Substitutions in an antibody Fv against holo-[acyl-carrier-protein] synthase

The target was holo-[acyl-carrier-protein] synthase from Chloroflexota.

Target sequence: MLAVGVDIIEVERLTRGLARFGDRFCDRFFTPREQEQCARRPASLAGRFAVKEAVGKALGTGIGDIGWKEIEIVNDERGRPVLTLHGAAAELAGARGLNEWAISLAHTATHAVGMAVATQSSPNHAAGAEDNNG

Starting Fv, numbered sequentially along each chain: VH: QVQLVQSGAEVKKPGASVKVSCKASGYTLTTNYFNWMRQAPGQGLEWMGWIRVYGGKPKYADKFQGRVTFTLDTSISTAYMELSRLRSDDTAVYYCARDDSDYFSLDYWGQGTLVTVSS VL: DVVMTQSPLSLPVTLGQPASISCRSSQSIPEFMDMVLLHWYLQKPGQSPQLLIYKASTRYSGVPDRFSGSGSGTDFTLKISRVEAEDVGVYYCMQPLQNSTTFGQGTKLEIK

Structure prediction before any mutation:
């Protein structure tokens, strides 16, 4: 089973949210760790927002059954975005057998895109034992 | 199982200060806000302000600016409201409430703390 | 600050009859990422307020379906299709996001 989601969003939508709602905008959509890494930069936030939407699409539900902050995207030490699912999002992914995830994001000054792909983990079964027979 | 339990009723004289506590249980303080409201006898609800749990940054209603202080002790999941230079018209029931970060609704309220200010 | 004005302030109702409470804001309530963040609370006699309706029209958990909310912009309405004795109390609308959080004055619902 292969699941995919993609989303594109105007950075201006994030810019308006930040201007109008300040900290509450960020607290609605982003974890403290995401906020720390993005430092209120609209394009960086838009990239994560798009990935969150993409994950919701890949799960087949969209956002609603799962929370925005249950889909966390934080860069590792090498700057690679790493997806972590929490709470209901993690439970839903597990229930659907979607155990391996890959994400990517990009942005320009005006738009951000996020993509998420999920599949079952490859079975780690007696295939090696079968090779031993051979 | 989320509960907010406030400190007990207080009687104060004009000019004194009062500090009301609000202890949360059943969840971990994270990116939520705690709001403080009061309700004078026979009157409606009046918002006093909130404190953002992450970073401890408060916002106070203009009416209370300079007289009220909100603090947090996250190690014991407790929010505090201190009101100084009390007057008789500060007599009210004071409420804390959790402000959820998804819809900004006040989904759990404390039981209220009666503060009576009398000469 | 945004002023929230409720009407009526006192609402005597016969048991079993409908009730309607209006909440009007002095400024349009902006949508927050396509959500209208206008909430309603009920304070029953002797109790703390409790969340009744959030996002203008969504019932909070455990709220009977005789309660409904609607509206956008500056005009919002809470309706009770058939008033029951347990509905007695003071109803407040609230907006959480503009300059500061503000409540309406309250509407006291009483049984005639």

Every structure and binding outcome here was computed rather than measured, so each is at best a plausible estimate.

Round 1 changed R to K at VH position 52 and M to A at VL position 35, giving a poorer predicted binder than the starting design, which remained the baseline. The lysine kept the salt bridges to target D23 and D27 but lost the arginine's hydrogen bond to target Q35. The alanine no longer reached target R28. Either loss may have mattered.

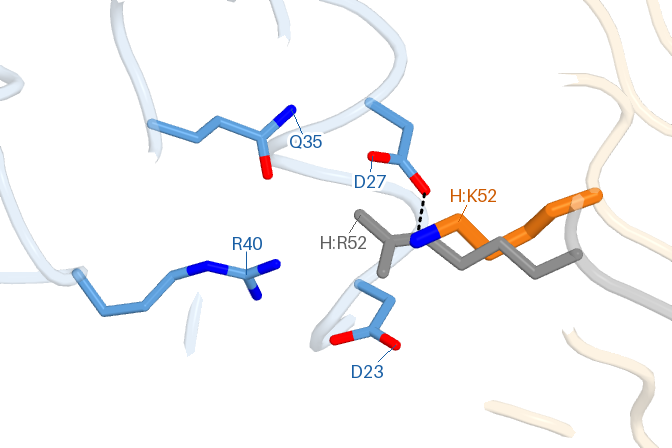
R to K at VH position 52, with the old side chain gray, the new one orange, and target D23, D27, Q35 and R40 blue. In every panel, a dashed line is a polar contact in that particular model; the text counts only contacts that most of the models share.

In round 2, T to L at VH position 31 and D to T at VH position 99 were predicted to be tolerated, but were not kept. The leucine traded a hydrogen bond to target K69 for packing against target D27 and K69. VH T99 gave up a salt bridge to target R24, perhaps offset by a new hydrogen bond from the VL P96 backbone to that arginine.

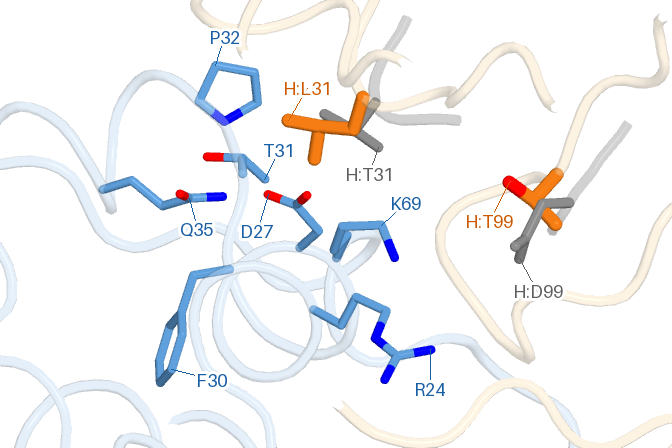
T to L at VH position 31 and D to T at VH position 99, near target R24, D27, P32 and K69.

Round 3 combined T to Q at VH position 31, Y to R at VH position 33 and E to D at VL position 31, and was predicted to be severely damaging. VH Y33 had rested against target R24 and hydrogen-bonded to target D27. Its replacement paired with that aspartate but put a positive charge beside target R24, which lost its salt bridge to VH D99. Repulsion was a plausible cause, though VH Q31 also let go of target P32 and K69.

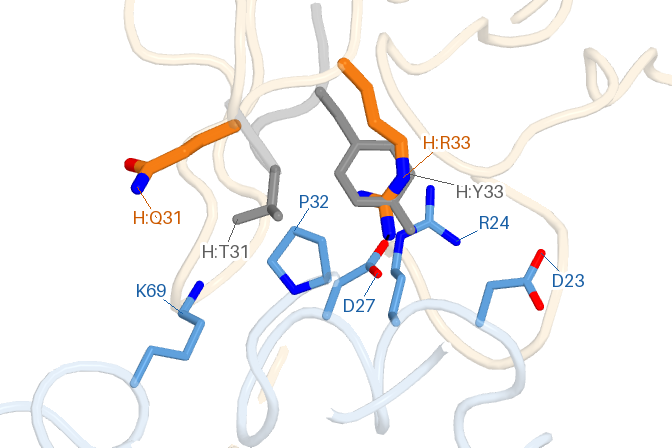
Y to R at VH position 33 and T to Q at VH position 31, near target R24, D27, P32 and K69.

Round 4 changed Y to A at VH position 33, R to M at VH position 52 and D to I at VL position 34, producing a far poorer predicted binder. No reliable bound arrangement emerged. The original side chains had made polar contacts with target R13, D23, D27 and Q35, which nonpolar replacements presumably could not supply.

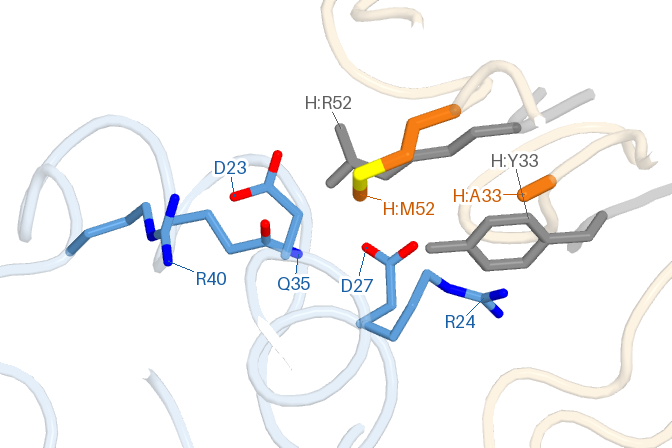
R to M at VH position 52 and Y to A at VH position 33, with target D23, R24, D27 and Q35.

In round 5, Y to M at VH position 33, F to I at VH position 104 and F to V at VL position 32 were predicted to be highly damaging. The Fv's placement became uncertain. The old rings had covered target F21, R24, F25, D27, R28 and F29, suggesting that hydrophobicity alone could not replace their size and shape.

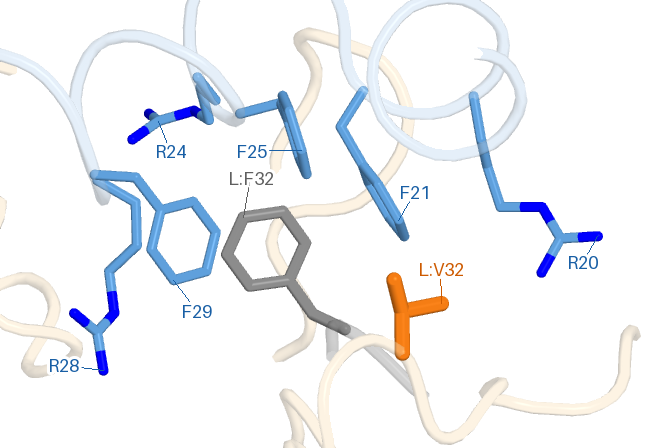
F to V at VL position 32, overlaid on the earlier pose beside target F21, F25, R28 and F29.

Round 6, W to P at VH position 50 with R to G at VH position 52, gave a much poorer predicted binder. The complex could not be modelled with confidence. Glycine removed the side chain that bridged to target D23 and D27. VH W50 had only grazed target R24, but proline and glycine may also have disturbed the local backbone.

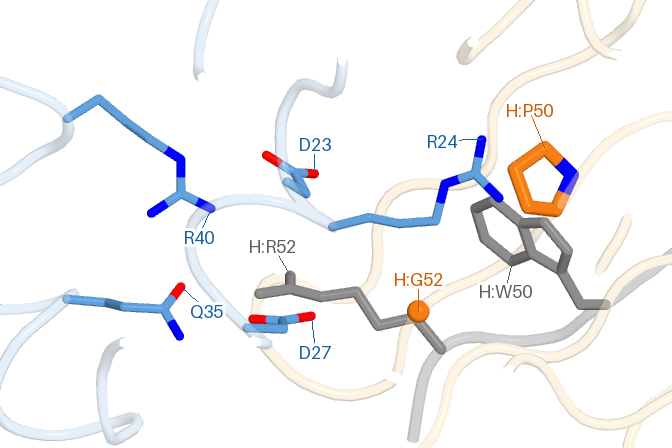
R to G at VH position 52 and W to P at VH position 50, with target D23, R24 and D27.

Round 7 changed D to E at VH position 99, Q to G at VL position 98 and S to T at VL position 100. The set was predicted to be advantageous and became the baseline. VH E99 kept the salt bridge to target R24. Neither VL position had engaged the target steadily before, but now both backbones hydrogen-bonded to that arginine, as did VL T101. VL G98 also bonded backbone to backbone with target R20. Glycine's flexibility may have let the loop settle closer, although no substitution was tested alone.

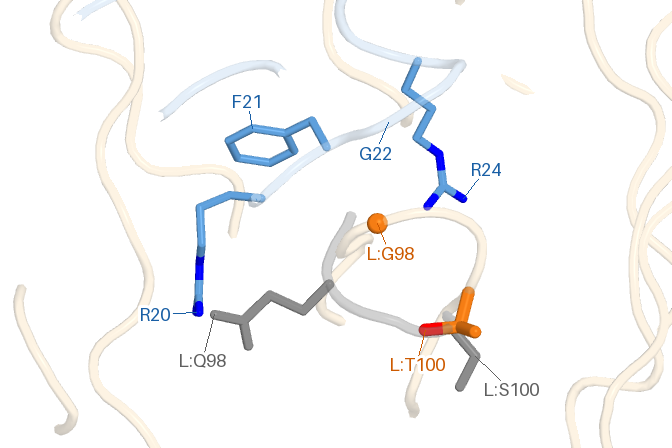
Q to G at VL position 98 and S to T at VL position 100, near target R20 and R24, with the old binder overlaid on the new pose.

Round 8 brought R to Y at VH position 52, M to Q at VL position 35 and L to W at VL position 97, and predicted binding was far poorer. The old residues had bridged to target D27 and leaned on target R28 and R20, respectively. Without a trustworthy model of the new complex, lost charge and added bulk were only possible explanations.

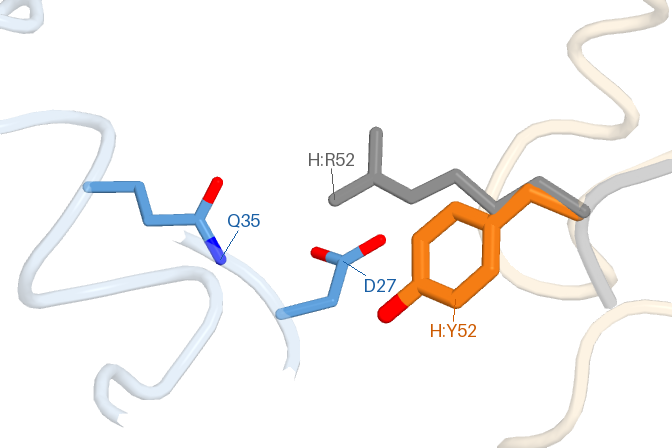
R to Y at VH position 52, overlaid on the earlier pose beside target D27 and Q35.

In round 9, W to Q at VH position 50 and F to E at VH position 104 were predicted to be strongly damaging. The glutamine replaced packing against target R24 with a hydrogen bond. VH F104 had lain against target F21, R24 and R28, whereas glutamate hardly reached the arginines. Complementary charge was apparently no substitute for the ring's surface.

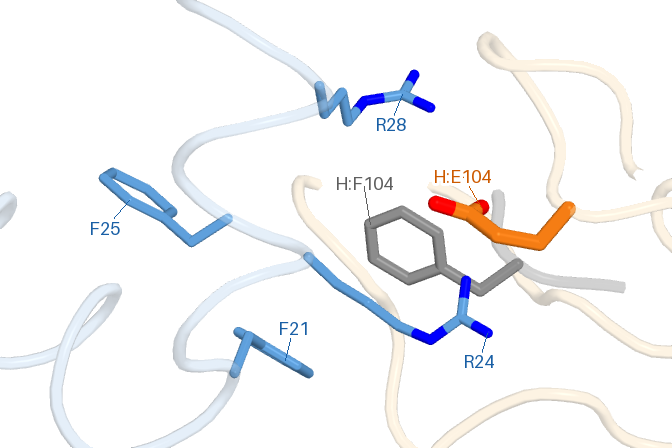
F to E at VH position 104, with target F21, R24, F25 and R28.

Round 10 paired S to F at VH position 101 with P to Y at VL position 30, yielding a far poorer predicted binder. VH F101 gained contact with target K69, and VL Y30 touched target R20 and F21 as the proline had. VH Y33 lost a hydrogen bond to the target D23 backbone, but the contacts did not explain so large a drop.

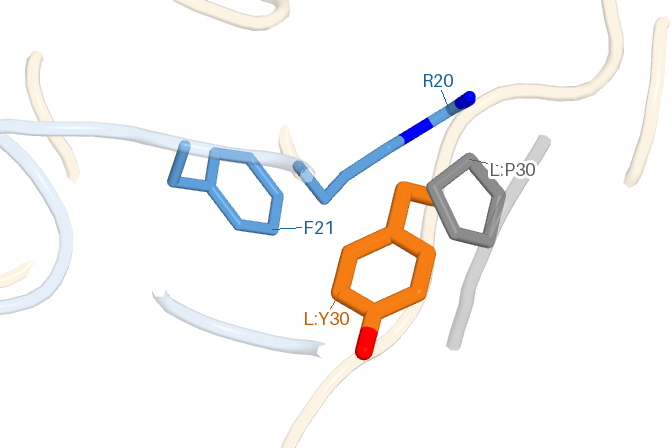
P to Y at VL position 30, beside target R20 and F21.

Round 11 paired D to W at VH position 102 with the same P to Y at VL position 30, and was also predicted to be very damaging. The tryptophan kept the backbone hydrogen bond to target R28 and added contact with target G67, while VH Y33 again lost its bond to target D23. The shared loss of proline, which can stiffen a loop, was a reasonable but unproven suspect.

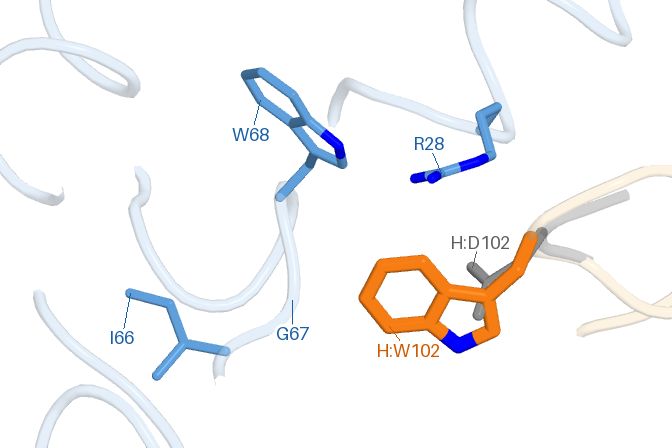
D to W at VH position 102, near target R28, I66, G67 and W68.

Round 12 changed D to E at VH position 102 and P to A at VL position 96, giving a better predicted binder that became the baseline. VH E102 retained the backbone hydrogen bond to target R28 and added a salt bridge to it, plausibly through its longer reach. VL A96 settled against target R24, which the proline had only brushed. Either or both could have helped.

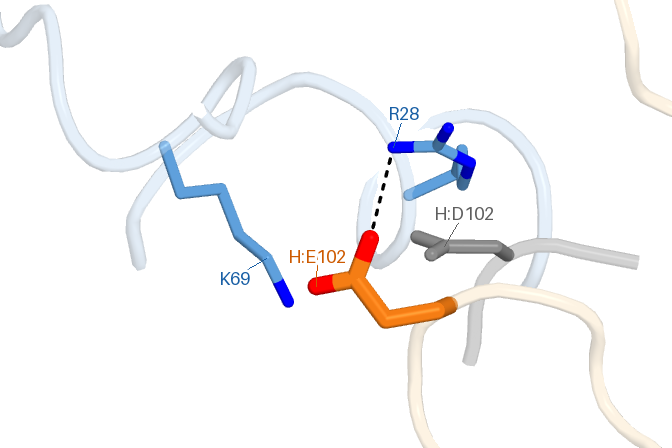
D to E at VH position 102, with target R28 and K69.

In round 13, F to T at VH position 104 and F to Y at VL position 32 made a much poorer predicted binder. The threonine kept contact with target R24 but lost target D27 and R28. The tyrosine hydrogen-bonded to the target R13 backbone and left target F25, F29 and F49, perhaps because its hydroxyl suited that nonpolar patch badly.

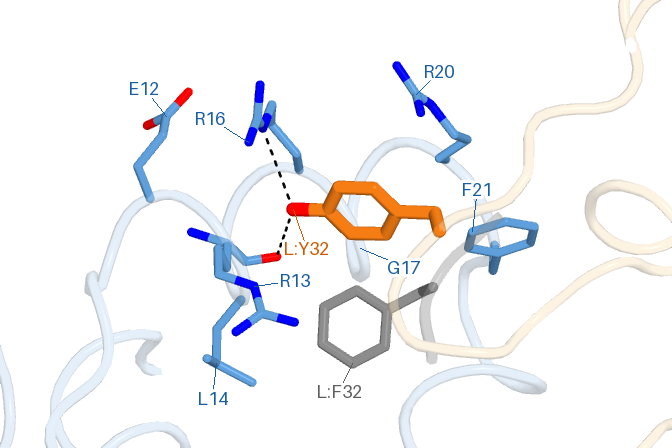
F to Y at VL position 32, near target R13, R16, G17 and F21.

Round 14 combined E to Y at VH position 99, S to L at VL position 28 and F to M at VL position 32, and was predicted to be damaging. The tyrosine exchanged the salt bridge to target R24 for a hydrogen bond and packing. VL position 28 stayed off the interface. VL M32 shifted away from target F25, F29 and F49, again suggesting that phenylalanine fitted there better.

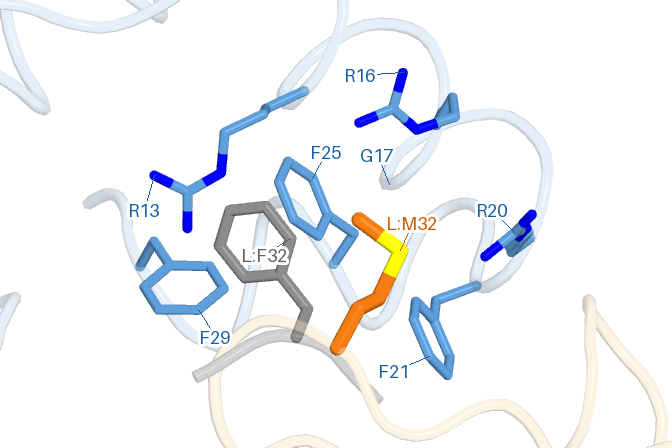
F to M at VL position 32, with target R16, G17, R20, F21, F25 and F29.

Round 15 changed T to L at VH position 31, Y to H at VH position 54 and G to D at VL position 98. Predicted binding was essentially unchanged, and the baseline stood. The leucine packed as in round 2, and the histidine kept the tyrosine's contact with target P32. VL D98 lost the backbone bond to target R24 but held the one to target R20, so glycine did not appear essential.

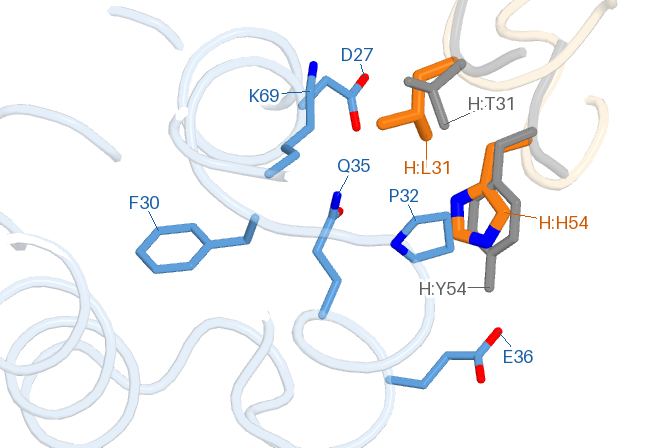
T to L at VH position 31 and Y to H at VH position 54, near target D27, P32 and K69.

In round 16, T to F at VH position 31, E to Y at VH position 102 and T to E at VL position 101 were predicted to be damaging. VH F31 packed more broadly but lost the hydrogen bond to target K69. VH Y102 reached target G67, W68 and K69 at the cost of the salt bridge to target R28. VL E101 turned a hydrogen bond to target R24 into a salt bridge. The gains seemingly did not cover the losses, which included VL F32's contact with target F29.

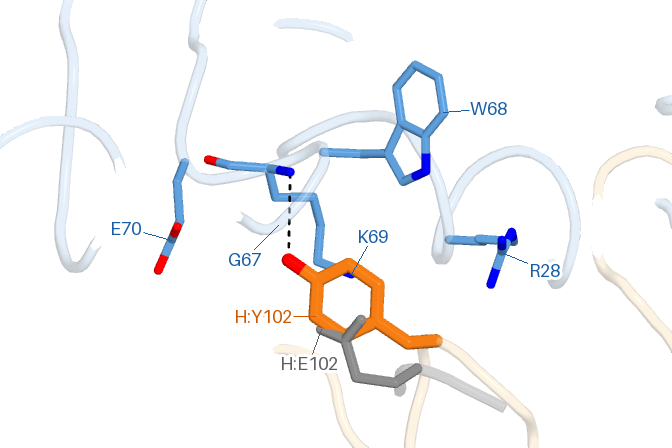
E to Y at VH position 102, with target R28, G67, W68 and K69.

The best design came from round 12 and carried VH E99 and E102 with VL A96, G98 and T100. It was a far better predicted binder than the start, though its interface was modelled with only moderate confidence.

Final sequence: VH: QVQLVQSGAEVKKPGASVKVSCKASGYTLTTNYFNWMRQAPGQGLEWMGWIRVYGGKPKYADKFQGRVTFTLDTSISTAYMELSRLRSDDTAVYYCAREDSEYFSLDYWGQGTLVTVSS VL: DVVMTQSPLSLPVTLGQPASISCRSSQSIPEFMDMVLLHWYLQKPGQSPQLLIYKASTRYSGVPDRFSGSGSGTDFTLKISRVEAEDVGVYYCMQALGNTTTFGQGTKLEIK

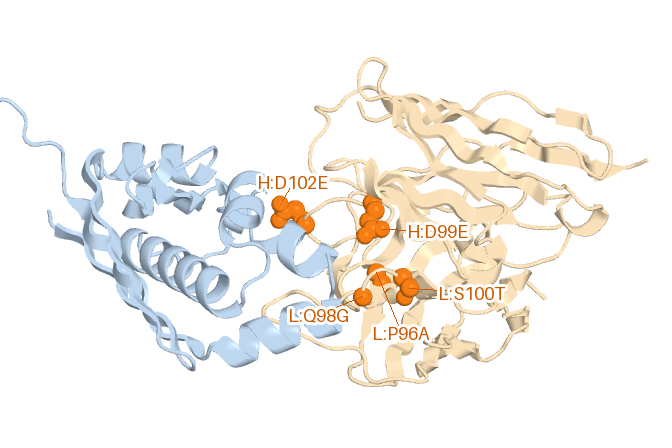
The final complex, with the target pale blue, the binder pale orange and side chains that differ from the start as orange spheres.

Overall, the predictions favored a binder that surrounded target R24 and R28. That meant glutamates at VH positions 99 and 102, a phenylalanine at VH position 104 lying against both arginines, and backbone hydrogen bonds to target R24 from VL positions 98 and 100. They also favored VH Y33 and R52 as polar partners for target D27, and VL F32 and M35 as nonpolar cover for the patch around target F21, F25 and F29. VH positions 31 and 54, near target P32, accepted some variation.

Because substitutions always came in groups, these preferences were inferred. The predictions argued against placing a positive charge beside target R24, replacing VH R52 or the aromatic residues VH Y33, VH F104 and VL F32, and swapping VL P30 for tyrosine. Variants that added bulky rings toward target G67 to K69 gained contacts there, yet none was a better predicted binder.